Tuning a helical minibinder against a staphylococcal XRE-family regulator

This site asks one small protein to satisfy different kinds of chemistry at once. Its helices expose aromatic and aliphatic side chains, with acids, bases and amides close beside them. A binder has to cover the greasy surface while leaving the polar groups either a partner or access to water. The target is a transcriptional regulator from Staphylococcaceae that contains an XRE-family helix-turn-helix domain, and the sequence used may be one domain of it.

Target sequence: MSFSKRMKKARDNKKMTLAQLGKIIDKTEATVQRYESGSIKNLKNDTIVQIANALEVNPAYLMGWIDEPNTSEEENEHTKAIAAHIREDATEEEIKEIQKFIDYTFHNRNQ

Starting binder: SKERRKARKELFKVAKEFREAMEKYANDVDKRYAKAKEAAKKFDKIGEILGPDNPAFRLINYNALQIVWRLVKEREAQ

In silico complex, binder last:
């Protein structure tokens, strides 16, 4: 499922119109429609966070990293699977930094 | 390509700097938020070069977005 389809599903679950979402994130209805149609390919991180916050979902759900909008435990297993894949091509220094970055993210999630 | 290899090196450099800033400013949510937004902009540019499906970029950007999202919520609670 694409970002655009996940975004539309989350918006439908909130029973929110394109215009209502646009008002919350300070974008036109036309711009929000373009996000949901896939017409805009390189959404910036700030925009992704704005949409996720407005729809009350974890941005990881919109990005396709977790299957449930607000669970944190699936993101740990997904992160571990990708980290294992990266180890085949990564330098020792890159592996260490990835591990530290994940550790920081995980340890700060429960506070 | 040379461009992608350079962007990969920059990815890990920015990730390290971001994590260190989060640790350095543990008691200052506004400073952590400012640093996180700076890093998120750099990751946007890096992602344009590596592509959104590059495994290292995806993993690092995912974790960065989690941190930014928590900081937004933490600041709203103040």
């Amino acid at each position: 499922m694409s970002f655009s389809k996940r975004m539309k599903k989350a918006r439908d679950n909130k029973k929110m119109t394109l215009a209502q979402l646009g008002k919350i994130i300070d974008k036109t209805e036309a711009t929000v429609q373009r996000y949901e149609s896939g017409s805009i390919k390189n959404l910036k991180n700030d925009t992704i966070v704005q949409i996720a916050n407005a729809l009350e979902v974890n941005p990881a759900y919109l990005m396709g990293w977790i299957d449930e909008p607000n669970t944190s435990e699936e993101e740990n297993e997904h992160t571990k699977a990708i980290a294992a894949h990266i180890r085949e091509d990564a330098t020792e220094e890159e592996i260490k930094e990835i591990q530290k970055f994940i550790d920081y993210t995980f340890h700060n999630r429960n506070q | 390509s040379k461009e992608r290899r350079k962007a990969r090196k920059e990815l890990f450099k920015v990730a390290k700097e971001f994590r260190e800033a989060m640790e350095k400013y543990a008691n200052d949510v506004d400073k952590r938020y400012a640093k996180a937004k700076e890093a998120a902009k750099k990751f946007d540019k890096i992602g344009e070069i590596l592509g959104p499906d590059n495994p290292a970029f995806r993993l690092i950007n995912y974790n960065a977005l989690q941190i930014v999202w928590r900081l937004v919520k933490e600041r709203e609670a103040q």

Every structure and every effect on binding described here is computed, and none is measured. Each variant is made from the baseline, the best design so far, and is compared with it.

The starting binder has three helices. The first lies along the target's Glu94 to Tyr104, the second touches the target's Lys44 and Asn45, and the third runs across the site from the target's Ile86 to its Asn53.

Ile60Trp, in the binder's third helix, ranks worse. The isoleucine rests on the target's Phe101, and the tryptophan keeps that contact while reaching the target's Glu97 and Ile98. Its neighbours rearrange, however: binder Phe12 loses the target's Ile98, and binder Leu59 loses the target's Ile102. The large ring probably competes for surface that other side chains already cover. The baseline keeps isoleucine.

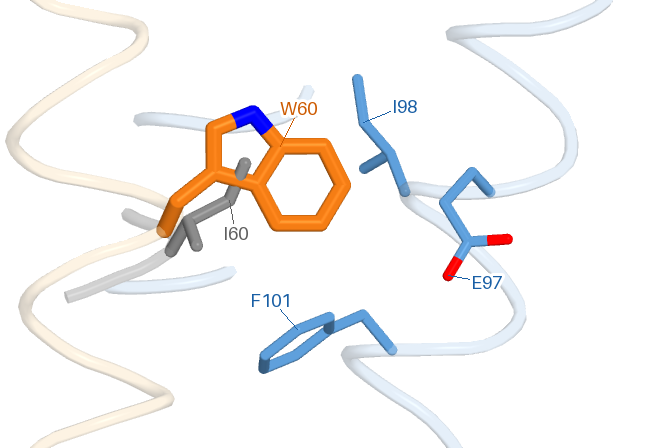
Ile60Trp beside the target's Glu97, Ile98 and Phe101, with the old side chain in gray, the new one in orange and target residues in blue. Here and below, any dashes link polar atoms that lie close in one sampled model; the text goes by what most predictions agree on, which may be fewer bonds.

Ala40Lys, in the second helix, is predicted to be severely damaging and is dropped. The alanine sits close enough to the target's Asn45 to hydrogen bond through its backbone. With lysine, the binder cannot be placed reliably, so there are no new contacts to interpret. A long, charged side chain may not fit where the two proteins approach so closely.

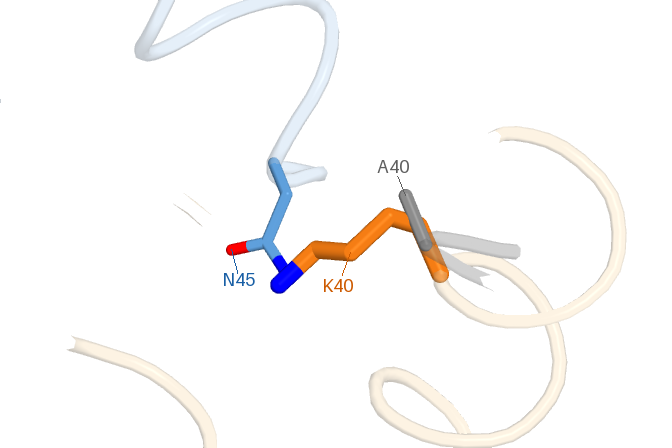
Ala40Lys with the target's Asn45.

Ile60Val leaves the ranking essentially unchanged. Valine still touches the target's Phe101, although binder Phe12 slips off the target's Glu97. Taken with the tryptophan result, this suggests that a compact, branched side chain is enough here. Isoleucine stays.

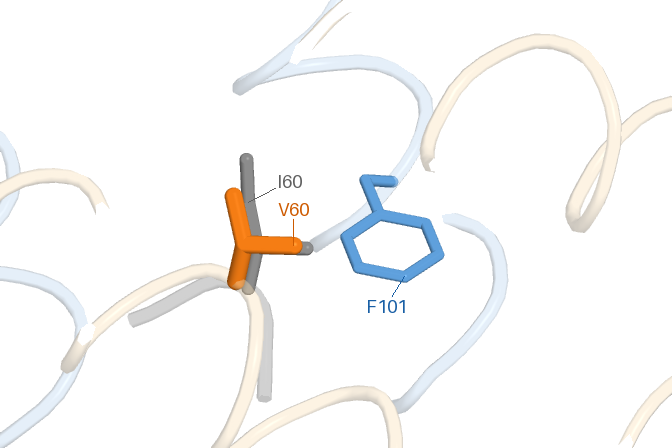
Ile60Val with the target's Phe101.

Arg70Ser, toward the end of the third helix, is predicted to be tolerated, with no clear gain. The arginine lies against the target's Thr105 and hydrogen bonds to its backbone, but also brings positive charge close to the target's Arg109. Serine gives all this up and bonds to the target's Asn108. Lost contact and relieved repulsion may roughly cancel, and the baseline stands.

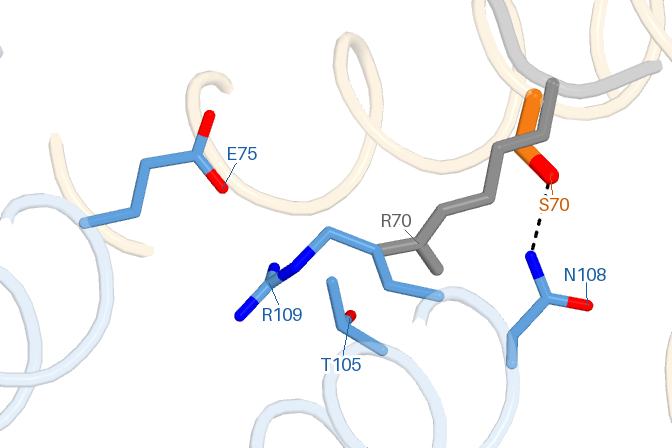
Arg70Ser among the target's Glu75, Thr105, Asn108 and Arg109.

With Val68Ile, also in the third helix, predicted binding is about the same. Both side chains lean on the target's Val49, and the extra carbon finds no new partner. The backbone hydrogen bond from binder Ala40 to the target's Asn45 disappears without evident cost. Valine is retained.

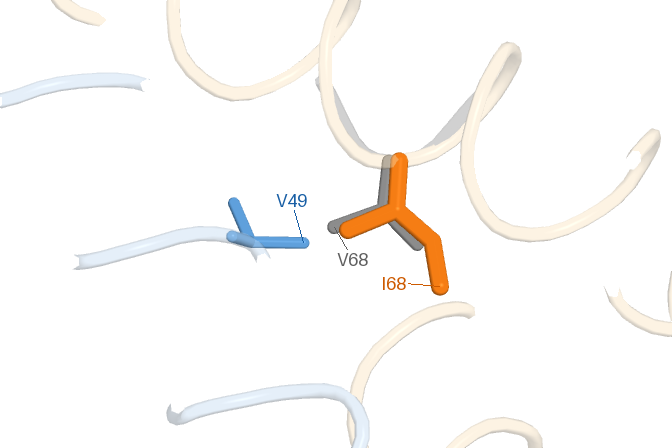
Val68Ile with the target's Val49.

Tyr62Arg and Trp69Asn together rank far worse. In the baseline, Tyr62 lies on the target's Ala60 and Trp65 and hydrogen bonds to its Glu75, while Trp69 covers the target's Val57, Asn58 and Pro59. The variant yields no dependable model of the complex. Replacing both rings with polar groups plausibly strips the third helix of much of its nonpolar footing, but the damage cannot be assigned to either change. Neither is kept.

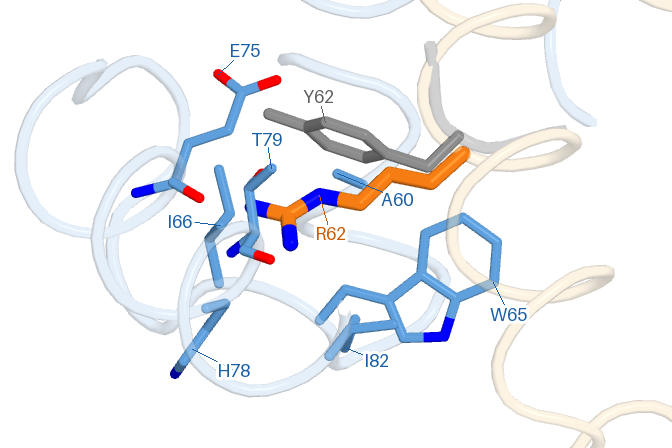
Tyr62Arg among the target's Ala60, Trp65, Ile66, Glu75, His78, Thr79 and Ile82.

Arg70Gln is predicted to be neutral. Glutamine rests against the target's Arg109 without the like charge, but gives up the hydrogen bond and packing at the target's Thr105. Since arginine, serine and glutamine all rank alike, this position appears permissive. The arginine remains.

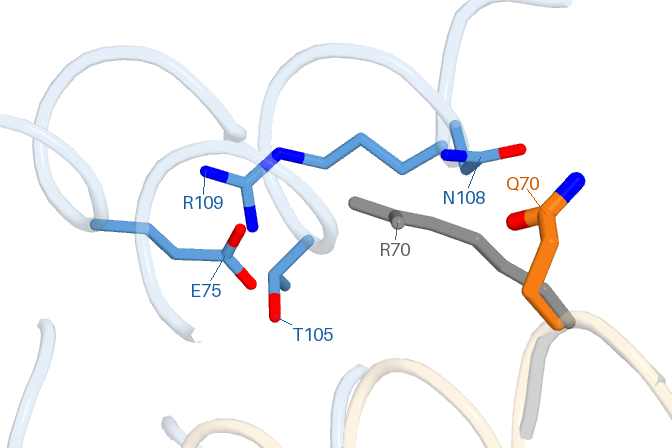
Arg70Gln among the target's Glu75, Thr105, Asn108 and Arg109.

Phe18Leu with Val68Tyr ranks better, and the pair becomes the baseline. In the first helix, Leu18 touches the target's Phe101 just as the phenylalanine does. Tyr68 keeps the contact with the target's Val49 and extends to its Asp46, packing against it and forming a hydrogen bond. Binder Trp69 and Val72 also settle onto that Val49, while binder Ala40 and Asp44 each lose a hydrogen bond to the target's Asn45. A ring tipped with a hydroxyl suits a nonpolar patch next to an acid, and offers something isoleucine cannot. That makes Tyr68 an attractive explanation, though no variant separates it from Leu18.

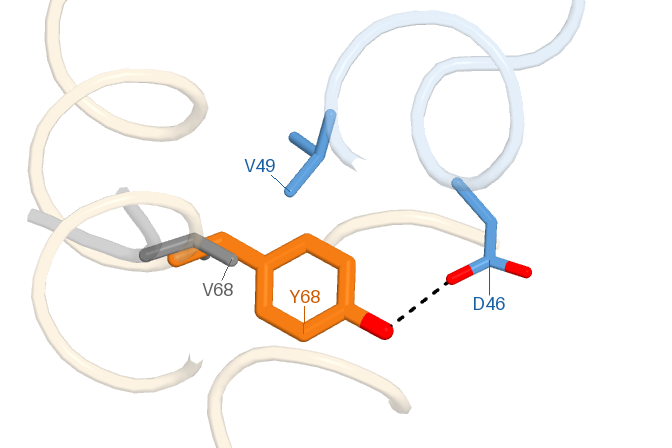
Val68Tyr with the target's Asp46 and Val49.

For Asp44Glu with Arg58Leu, predicted binding is much weaker. In the second helix, Glu44 reproduces the aspartate's contacts with the target's Lys44 and Asn45, including the bond to the asparagine's backbone. Early in the third helix, Leu58 lies on the target's Trp65 as the arginine does. Binder Arg70 moves near the like-charged target Arg109, but the contacts do not really explain so large a drop. Both changes are discarded.

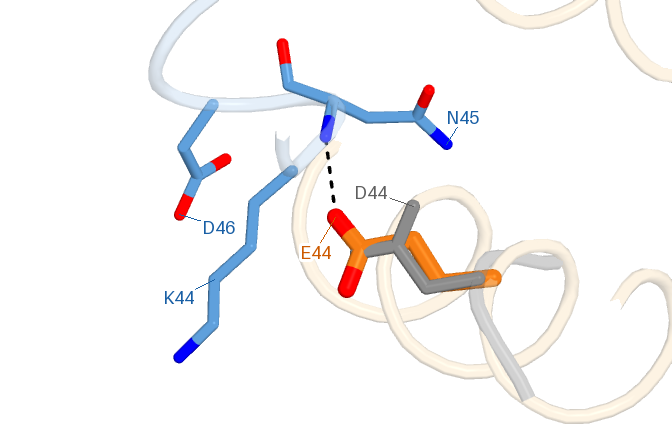
Asp44Glu with the target's Lys44, Asn45 and Asp46.

Asn63Leu, in the middle of the third helix, is predicted to be advantageous and is carried forward. The asparagine sits among the target's Phe101, Ile102 and Thr105, hydrogen bonding to the threonine. Leucine gives up that bond, keeps the packing and adds the target's Phe106. The hydrogen bonds from binder Ala40 and Asp44 to the target's Asn45 also return. This is a single change, so the gain belongs to it. The likely reason is that an amide is costly to bury in so greasy a pocket, whereas a hydrocarbon of similar size matches its surroundings.

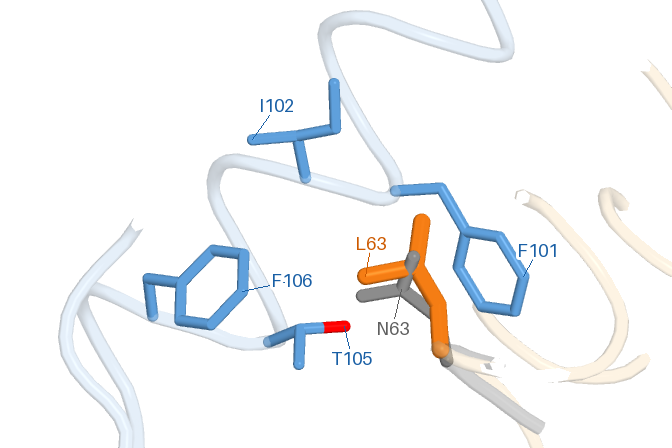
Asn63Leu among the target's Phe101, Ile102, Thr105 and Phe106.

Lys16Arg, in the first helix, makes no appreciable difference to the ranking. Either long, basic side chain rests against the target's Glu97, and nothing else shifts. The baseline keeps lysine.

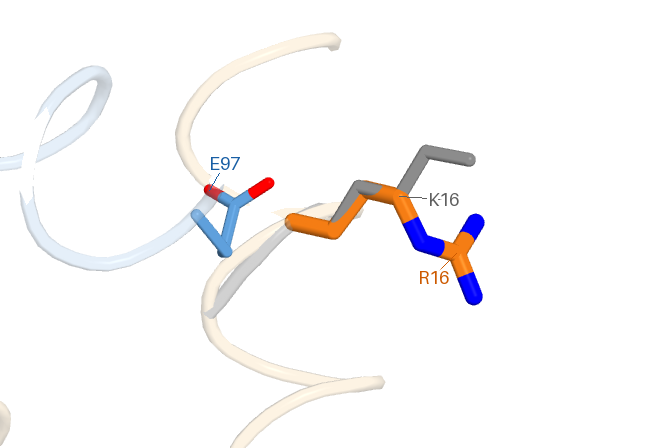
Lys16Arg with the target's Glu97.

Leu59Ala combined with Leu65Glu is predicted to do heavy damage and is set aside. In the third helix, Leu59 packs against the target's Ile82, Ala83 and Ile86, whereas alanine only grazes that area, and nearby binder Pro55 loses the target's Ile86 as well. Glu65 stays beside the target's Asn45 but lacks the leucine's contact with the target's Met63. One change probably leaves a gap, and the other puts a charge where hydrocarbon is better suited. Their shares of the loss are unknown.

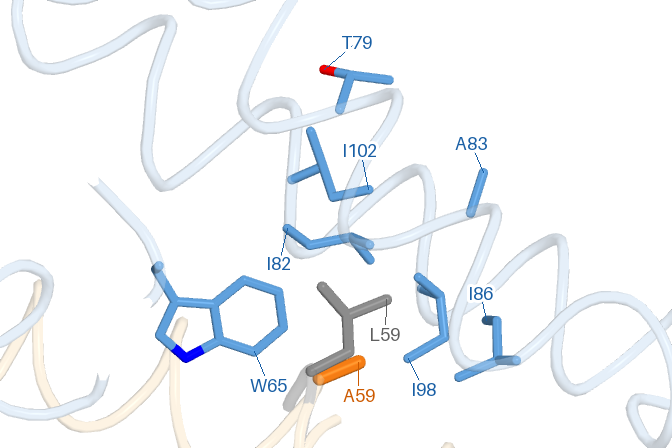
Leu59Ala among the target's Trp65, Thr79, Ile82, Ala83, Ile86, Ile98 and Ile102.

Glu76Lys, near the binder's C-terminus, ranks level with the baseline. The glutamate hydrogen bonds to the target's Asn53. Lysine finds no lasting partner, but binder Trp69 picks up a bond to that same asparagine. This compensation, along with a position at the edge of the site, may be why a charge reversal matters so little. It is not adopted.

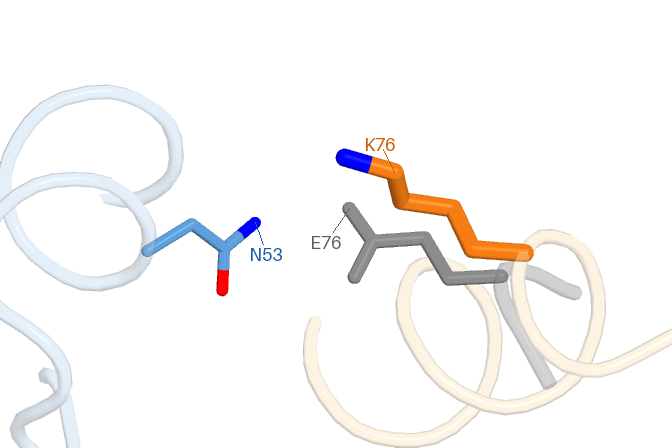
Glu76Lys with the target's Asn53.

Phe12Trp with Val72Tyr is predicted to be tolerated but brings no advantage. In the first helix, Trp12 retains the phenylalanine's contacts with the target's Glu94, Glu97 and Ile98, reaches its Ile86 and hydrogen bonds to its Glu94. Where Val72 only brushes the target's Val49 and Asn53, Tyr72 lies against both and against the target's Gln50. Binder Pro55 meanwhile loses the target's Ile86. The added contact does not translate into a better rank, and the baseline is unchanged.

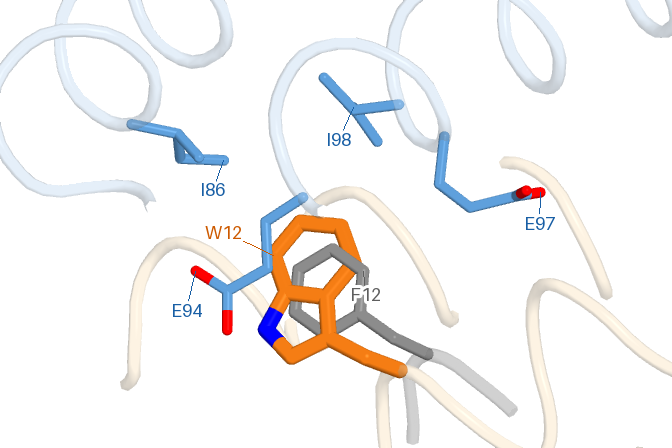
Phe12Trp among the target's Ile86, Glu94, Glu97 and Ile98.

Ala15Gly, Tyr62Leu, Gln66Glu and Glu76Gln, made together, give stronger predicted binding and form the new baseline. In the first helix, Gly15 largely gives up the alanine's contact with the target's Phe101. Leu62 stays on the target's Ala60 and Trp65 but no longer reaches its Phe106. Glu66 preserves the glutamine's hydrogen bond to the target's Asn58 and adds packing on its Thr105, despite approaching the like-charged target Glu75. Gln76 keeps the bond to the target's Asn53. Elsewhere, binder Arg8 gains a hydrogen bond to the backbone of the target's Asp89, and binder Glu23 meets the target's Tyr104. The smaller side chains may let the helices seat differently, but no single change can be credited. The result does show that position 62 need not be aromatic in this setting.

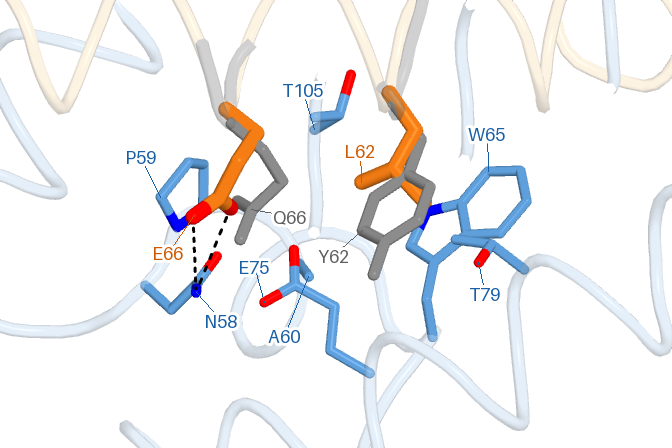
Gln66Glu and Tyr62Leu among the target's Asn58, Pro59, Ala60, Trp65, Glu75, Thr79 and Thr105.

Glu66Ala ranks worse, so glutamate stays. Alanine cannot hydrogen bond to the target's Asn58 and makes only faint contact with its Thr105. Binder Trp69 also loses the target's Ala52 and Asn53, and binder Leu59 loses its Thr79. The long polar side chain seems to be worth more than any repulsion from the target's Glu75 costs. This does not establish that glutamate is better than the original glutamine, which makes the same hydrogen bond.

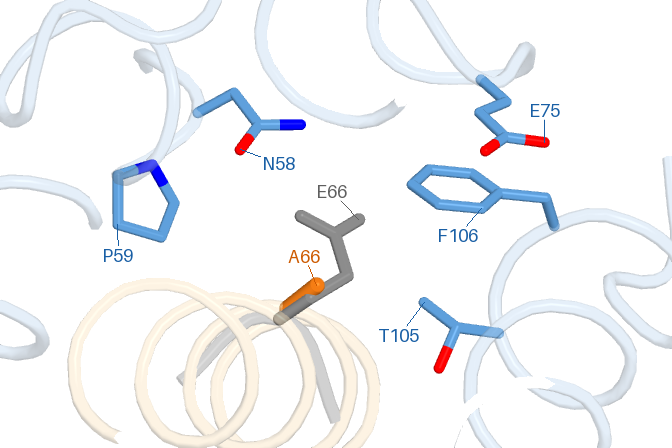
Glu66Ala among the target's Asn58, Pro59, Glu75, Thr105 and Phe106.

The best design overall carries Ala15Gly, Phe18Leu, Tyr62Leu, Asn63Leu, Gln66Glu, Val68Tyr and Glu76Gln. It ranks far better than the starting binder, and its interface is predicted with confidence.

Final binder: SKERRKARKELFKVGKELREAMEKYANDVDKRYAKAKEAAKKFDKIGEILGPDNPAFRLINLLALEIYWRLVKERQAQ

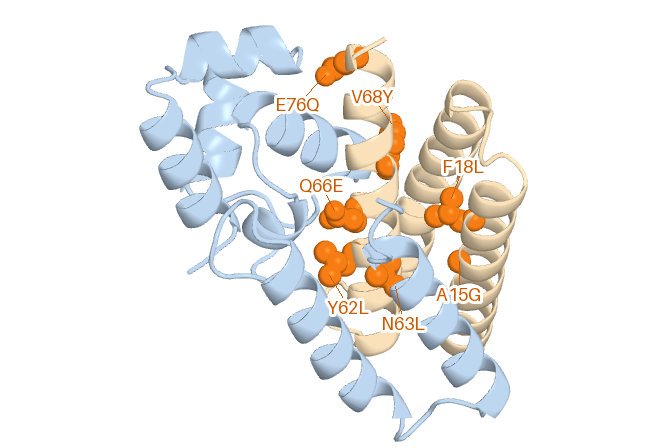
The whole final complex, with the target in pale blue, the binder in pale orange and the side chains that differ from the start as orange spheres.

The predictions favor a binder whose third helix lays well-fitted nonpolar side chains across this target. The clearest preference is for leucine over asparagine at binder position 63, against the target's Phe101, Ile102 and Phe106. Binder position 60 needs only isoleucine or valine on the target's Phe101. The best design also has Leu59 on the target's Ile82 and Ile86, Leu62 on its Trp65, Leu65 by its Pro59, and Trp69 spanning its Val49 to Pro59, although the evidence for these comes from combined changes.

Around that core, the predictions favor polar groups long enough to find a partner: binder Glu66 to the target's Asn58 and, less certainly, binder Tyr68 to its Asp46. In the modelled complex, binder Arg8 and Arg19 pair with the target's Glu94 and Glu97, and binder Ala40 and Asp44 hold close to its Asn45. Binder positions 16, 70 and 76 accept the alternatives tried, and larger rings at 12 and 72 together add nothing. On the binder, the predictions argue against lysine at 40, tryptophan at 60 and alanine at 66, and against the pairs Tyr62Arg with Trp69Asn, Leu59Ala with Leu65Glu, and Asp44Glu with Arg58Leu.